# Side-chain substitutions in a minibinder against ribosomal protein uL5A

The target was the eukaryotic protein uL5A, a component of the large ribosomal subunit. Its binding site spanned a sheet of strands bearing Val18, Asn20, Ser22, His68 and Tyr128. Adjoining the sheet were a basic and aromatic stretch from Arg51 to Phe57 and a loop around Phe96 and Ser97.

Target sequence: MAEKAQNPMKELRISKLVLNISLGESGDRLTRAAKVLEQLSGQTPVFSKARYTIRRFGIRRNEKIACHVTVRGPKAEEILERGLKVKEYELKKRNFSATGNFGFGIQEHIDLGIKYDPSIGIYGMDFYVVMDRPGMRVARRKAQRGRVGYTHKINAEDTINWFKQKYDAVVLGK

The binder was a 74-residue miniprotein with three helices and a C-terminal loop.

Starting sequence: EKLDKFTGEVIVEYFMPEARRVAAEGDPDAFKLAMATVNTTGNEANLSEESMEELAALGREYFGFSDDDVELSQ

Each round made substitutions in the running best and compared the variant with it. All structures and binding effects were computed, and confirming them would take experiments.

## Round 1: V10D+F65D

V10D+F65D was predicted to be strongly deleterious. In the binder's first helix, Val10 had rested against target Tyr128, while Phe65 in its C-terminal loop had lain against target Arg56 and Phe57. The variant could not be placed reliably on the target, so the contacts of the aspartates were unknown. Burying carboxylates in place of nonpolar groups carries a high desolvation cost, a likely explanation, although either substitution could have been responsible. The starting design remained the running best.

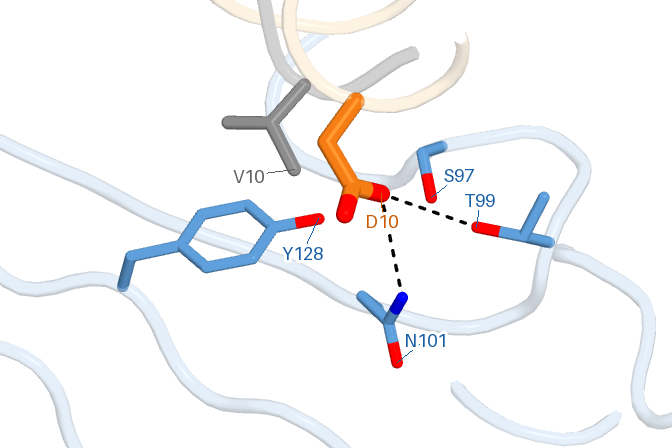
V10D is shown with target Ser97, Thr99, Asn101 and Tyr128, with the old side chain in gray, the new one in orange and target residues in blue. Each close-up shows one of several predicted models, with close polar atoms joined by dashes; a bond that most other predictions lack is treated as absent in the text.

## Round 2: P28E+E71D

With P28E+E71D, the modelled interface improved. Binder Pro28, in the second helix, had only grazed target Phe57, whereas glutamate settled against that ring and formed a salt bridge with target Arg56. At binder loop position 71, aspartate kept the backbone hydrogen bond to target Thr53 and the salt bridge with target Arg55, but gave up packing against the threonine.

Target Arg56 in effect changed partners, losing its hydrogen bond to binder Gly64 and its salt bridge with binder Asp69. The new charge pair may have helped, as may the removal of a proline from a helix, but the round did not separate the substitutions. Both were carried forward.

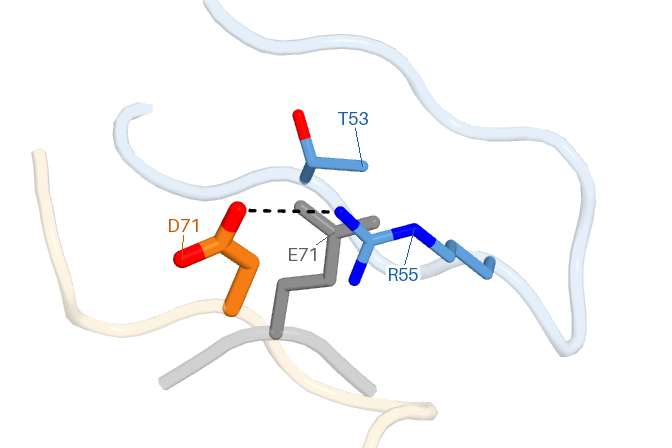
E71D is shown beside target Thr53 and Arg55.

## Round 3: G42A

G42A was predicted to stabilize the complex greatly. Binder Gly42, in the second helix, had made only marginal contact with target Arg51 in the running best, and alanine hydrogen-bonded to that residue through its backbone. Elsewhere, binder Thr7 came against target Lys16, binder Asn43 met target Ala50, and binder Glu44 gained a hydrogen bond to target Ser48. Binder Asn39 lost its backbone pairing with target Arg51, and binder Thr40 its contact with target Ala66.

Alanine favors a helix much more than glycine does, so the benefit plausibly came from a steadier, better seated helix more than from any one bond. The substitution was kept.

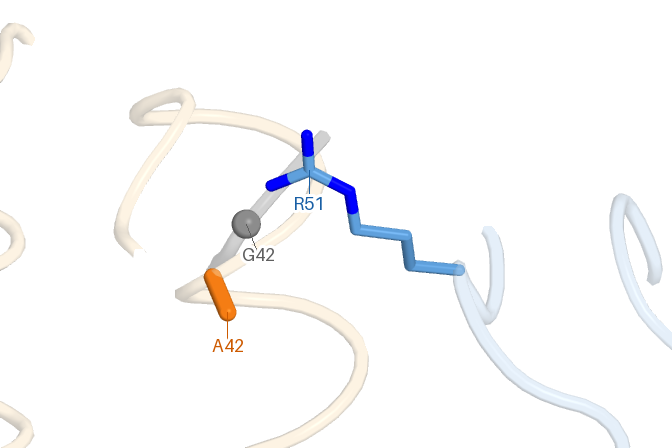
G42A is shown next to target Arg51.

## Round 4: N43E

N43E was predicted to be neutral. From the second helix, binder Asn43 had hydrogen-bonded to the backbone of target Lys49 and touched target Ala50 and Arg51. Glutamate lay against Lys49 and Arg51 and formed a salt bridge with the latter, but its side chain could not donate the hydrogen bond. The exchange apparently balanced out, and the running best kept asparagine.

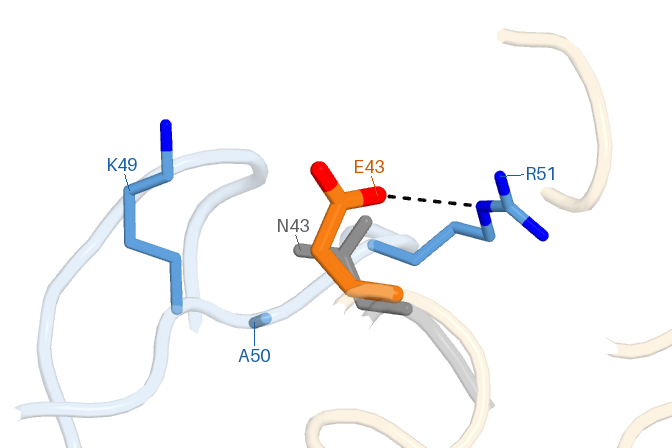
N43E is shown with target Lys49, Ala50 and Arg51.

## Round 5: Y14L+F15A

Y14L+F15A scored above the running best. In the binder's first helix, Tyr14 had contacted target Asn95, Gly103 and Tyr128. Leucine stayed against Tyr128 and nestled among target Phe96, Ser97, Asn101 and Phe102. Binder Phe15 had covered target Asp126 and Tyr128, whereas alanine scarcely reached the tyrosine. Binder Thr37 also gained a hydrogen bond to target Asn20, while binder Phe6 parted from target Val130.

Trimming adjacent aromatic side chains may have let the binder fit the sheet and loop more closely, although the share of each substitution was unresolved. Both entered the running best.

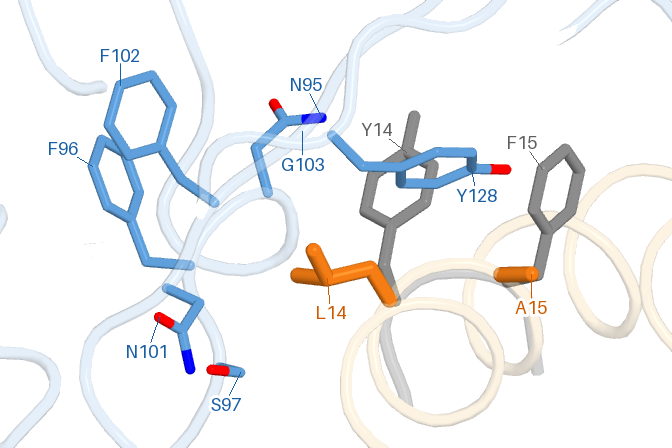
Y14L+F15A is shown with target Asn95, Phe96, Ser97, Asn101, Phe102, Gly103 and Tyr128.

## Round 6: L33K+L72I

L33K+L72I left the modelled interaction about as strong as before. Binder Leu33, in the second helix, had leaned on target Leu23, while lysine merely brushed target Ser22. Isoleucine at binder loop position 72 preserved the contact with target Tyr52, and binder Arg21 came against target Arg94. The contact with target Leu23 therefore seemed dispensable in this setting. Neither substitution was retained.

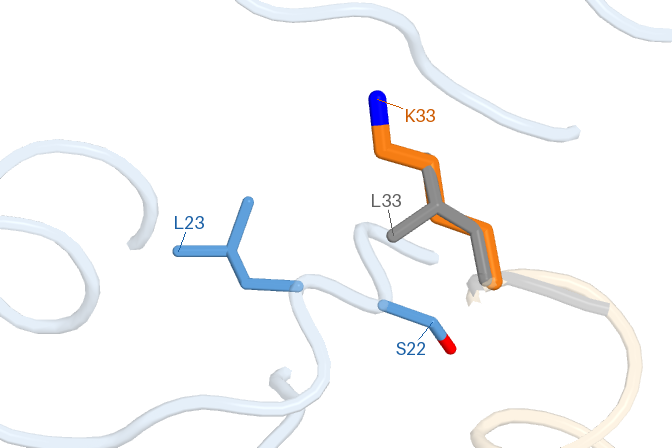
L33K is shown near target Ser22 and Leu23.

## Round 7: Q74L

Q74L scored about level with the running best. The binder's terminal Gln74 had lain against target Arg61 and hydrogen-bonded to it. Leucine instead contacted target Arg51 and Tyr52, and binder Val70 met target Ile54. Nonpolar packing may have offset the lost bond, or the chain end may have contributed little either way. Glutamine stayed.

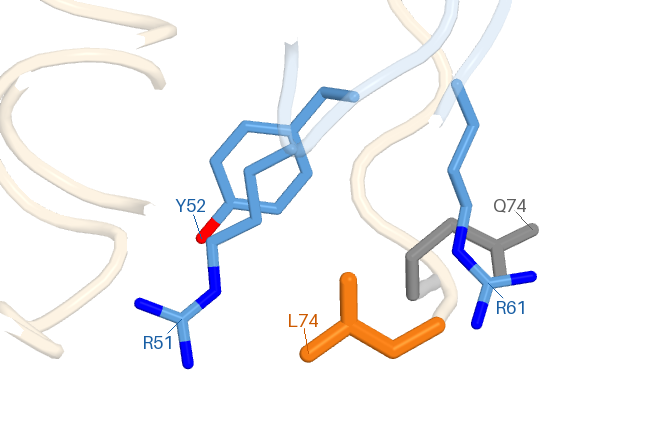
Q74L is shown with target Arg51, Tyr52 and Arg61.

## Round 8: L14F+N46D

With L14F+N46D, the modelled interface deteriorated. Phenylalanine at position 14 of the binder's first helix retained all of leucine's partners and added target Asn95 and Gly103. Binder Asn46, in a loop, had hydrogen-bonded to target Arg51, but aspartate found no lasting partner despite its complementary charge.

Hydrogen bonds from binder Thr37, Ala42 and Asn43 to target Asn20, Arg51 and Lys49, respectively, also disappeared, although binder Asn39, Met52 and Gln74 gained contacts. The bulkier ring may have shifted the binder, or the aspartate may have unsettled the polar network around target Arg51. Both substitutions were discarded.

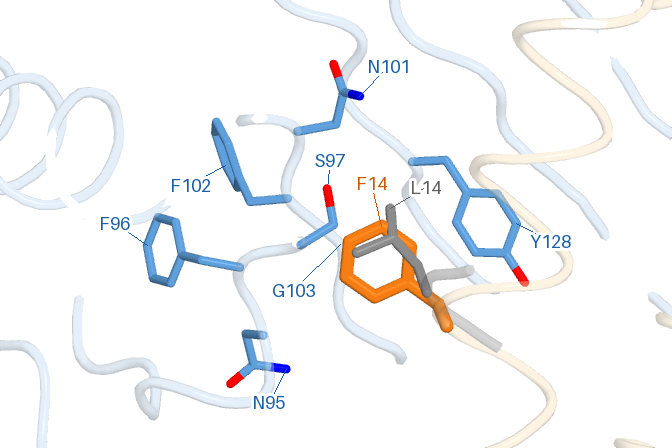
L14F is shown among target Asn95, Phe96, Ser97, Asn101, Phe102, Gly103 and Tyr128.

## Round 9: A36T+F63D

A36T+F63D was predicted to destabilize the complex. Binder Ala36, in the second helix, had lightly touched target Ser22, Gly24 and Ile65, and threonine pressed more fully against them. In the third helix, binder Phe63 had made a backbone hydrogen bond to target Arg56, which aspartate hardly reached. Binder Glu49 gained polar contacts with target Arg51 and Tyr52, while binder Asn46 and Asp69 lost hydrogen bonds to target Arg51 and Arg56, respectively.

A branched threonine could have crowded a close approach, or removing the phenylalanine could have loosened the binder's own fold. The running best was unchanged.

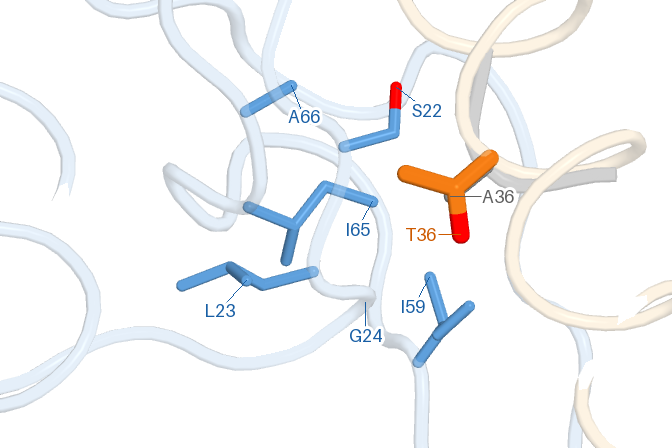
A36T is shown with target Ser22, Leu23, Gly24, Ile59, Ile65 and Ala66.

## Round 10: T37S+N39R

T37S+N39R made the modelled interaction much weaker. Both positions lay in the binder's second helix. Thr37 had hydrogen-bonded to target Asn20 and Ser22, whereas serine only skimmed the sheet despite keeping a hydroxyl. Binder Asn39 had hydrogen-bonded to the backbone of target Arg51 and Tyr52, and arginine lay along that segment without those bonds. Binder Thr7, Leu14 and Ala42 lost contacts as well.

Hydrogen bonds depend on precise geometry, so the original side chains probably supplied a fit that other polar groups could not reproduce. The loss could not be assigned to either substitution alone, and neither was kept.

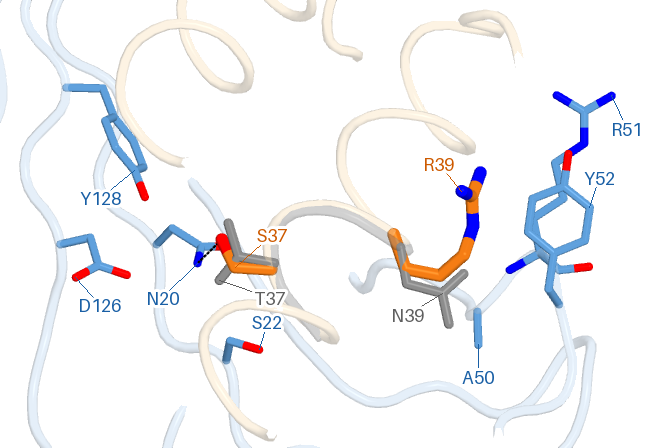
T37S+N39R is shown with target Asn20, Ser22, Ala50, Arg51, Tyr52, Asp126 and Tyr128.

## Round 11: E1D

The predicted effect of E1D was neutral. At the binder's N-terminus, glutamate had touched target Thr70 and formed a salt bridge with target Arg72. The shorter aspartate kept only the salt bridge, suggesting that the packing mattered little. The running best retained glutamate.

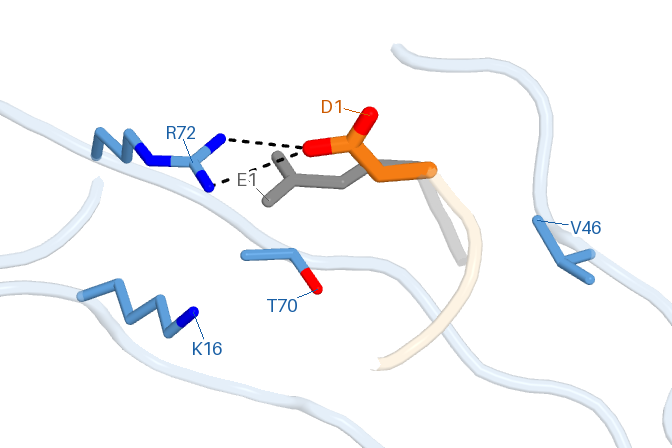
E1D is shown with target Lys16, Val46, Thr70 and Arg72.

## Round 12: D4S+E44Q

D4S+E44Q scored about the same as the running best. Serine removed the salt bridge between Asp4, in the binder's N-terminal loop, and target Lys16. In the second helix, glutamine preserved the hydrogen bonds of binder Glu44 to target Ser48 and His68, though not its packing against the histidine. Binder Asn43 gained a hydrogen bond to the backbone of target Ala50, and binder Leu14 lost touch with target Phe96. Neither negative charge appeared essential, but the pair was not adopted.

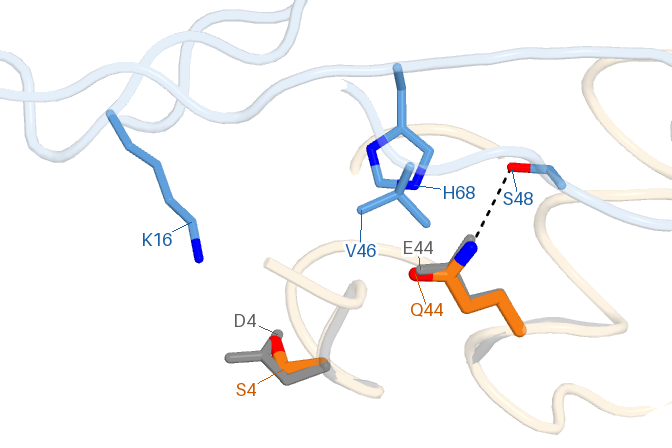
D4S+E44Q is shown with target Lys16, Val46, Ser48 and His68.

## Round 13: L72F

L72F left the modelled interface essentially unchanged. In the binder's C-terminal loop, leucine and phenylalanine each rested against target Tyr52, as isoleucine had in round 6. The contact seemed to accept nonpolar side chains of different shapes, with no premium for an aromatic ring. Leucine remained.

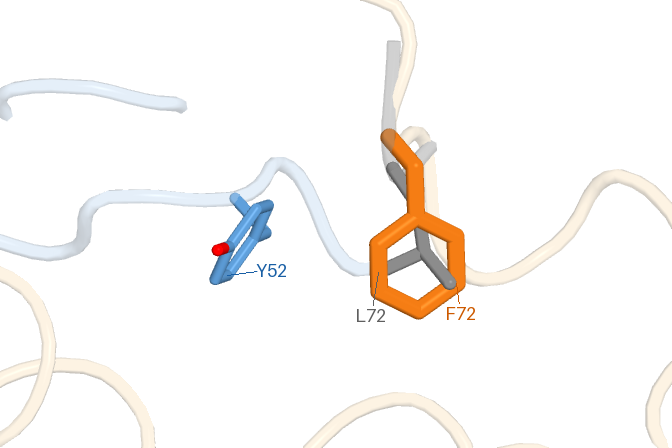
L72F is shown beside target Tyr52.

## Round 14: L47M+D71E

L47M+D71E was predicted to be neutral. Binder Leu47, in the loop after the second helix, had made a backbone hydrogen bond to target Arg51, while methionine had no persistent contact. Binder Ala42 also lost its bond to that arginine, suggesting that this bond alone did not explain round 3, and binder Asn43 drew away from target Ala50. Glutamate at binder position 71 regained packing against target Thr53 while keeping the backbone pairing and the salt bridge with target Arg55. Neither substitution was carried forward.

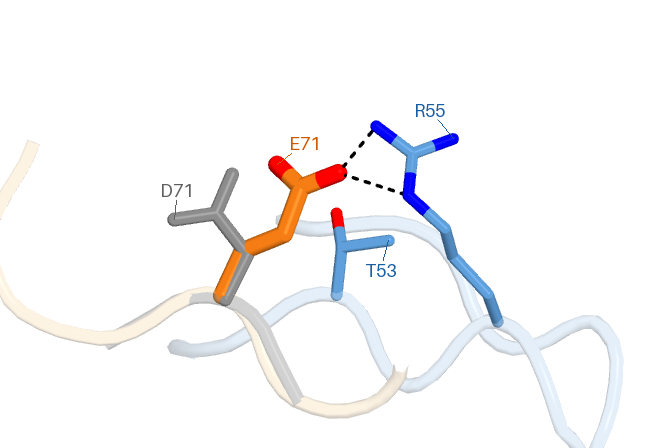
D71E is shown with target Thr53 and Arg55.

## Round 15: E28W+F31L

With E28W+F31L, the modelled interaction grew neither clearly stronger nor weaker. Tryptophan at position 28 of the binder's second helix replaced the salt bridge to target Arg56 with packing, and remained against target Phe57. Leucine at binder position 31 contacted Phe57 as phenylalanine had. Target Arg56 recovered its hydrogen bond to binder Gly64 and its salt bridge with binder Asp69, although its backbone lost a bond to the latter. This change of partners may have compensated for the missing glutamate. The running best stood.

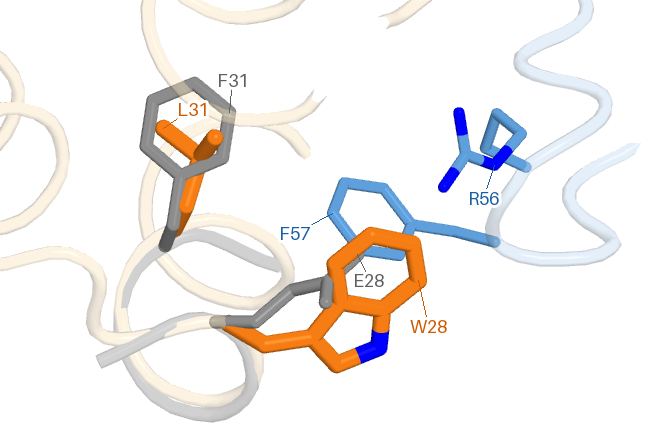
E28W+F31L is shown with target Arg56 and Phe57.

## Round 16: Q74W

Q74W scored on a par with the running best. At the binder's C-terminus, tryptophan gave up glutamine's hydrogen bond to target Arg61 and spread over target Arg51, Tyr52 and Arg61. As with leucine, added nonpolar contact brought no net gain, perhaps because a mobile chain end is costly to order. The substitution was not kept.

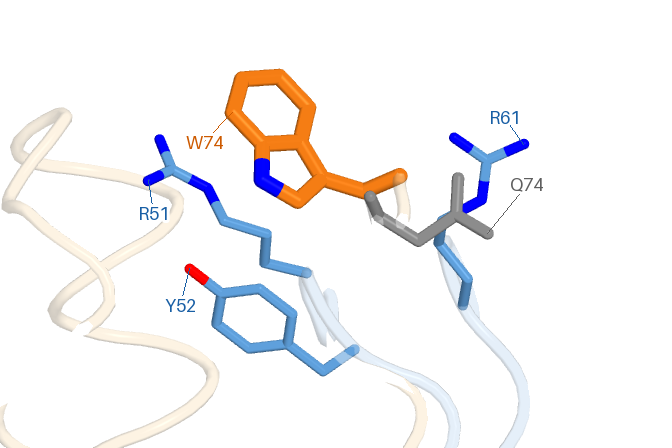
Q74W is shown with target Arg51, Tyr52 and Arg61.

## The final design and the target's preferences

The overall best design was the round 5 variant, carrying Y14L+F15A+P28E+G42A+E71D. It scored far above the start, and its interface was predicted with confidence.

Final sequence: EKLDKFTGEVIVELAMPEARRVAAEGDEDAFKLAMATVNTTANEANLSEESMEELAALGREYFGFSDDDVDLSQ

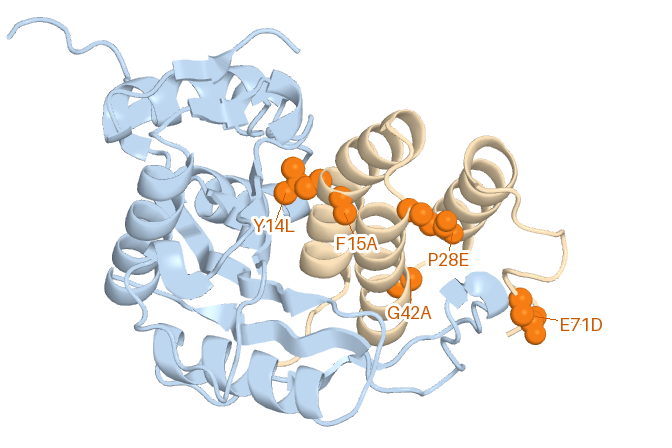
The final complex is shown with the target in pale blue, the binder in pale orange and the side chains that differ from the start as orange spheres.

The predictions favored a second helix with compact side chains facing the target's sheet and Arg51 segment. Alanine in place of glycine at binder position 42 was the only benefit traced to a single substitution. Binder Thr37 and Asn39 supplied hydrogen bonds, and replacing them together was predicted to be very costly. In the first helix, the models preferred binder Leu14 with Ala15 over the aromatic pair.

Along the target's Arg55 to Phe57 stretch, the favored design combined nonpolar packing from binder Phe31, Met35 and Phe65 with backbone pairing from binder Asp69 and Asp71. Binder position 28 accommodated glutamate or tryptophan, position 71 either acid, and position 72 any of the nonpolar residues tried. Changes at the chain ends made little difference.

The predictions argued against aspartates at binder positions 10 and 65 together and, less strongly, against L14F+N46D and A36T+F63D. Overall, they favored nonpolar side chains of fitting size against the target's aromatic residues and well placed hydrogen bonds from the second helix, while extra bulk or charge alone offered no reliable gain.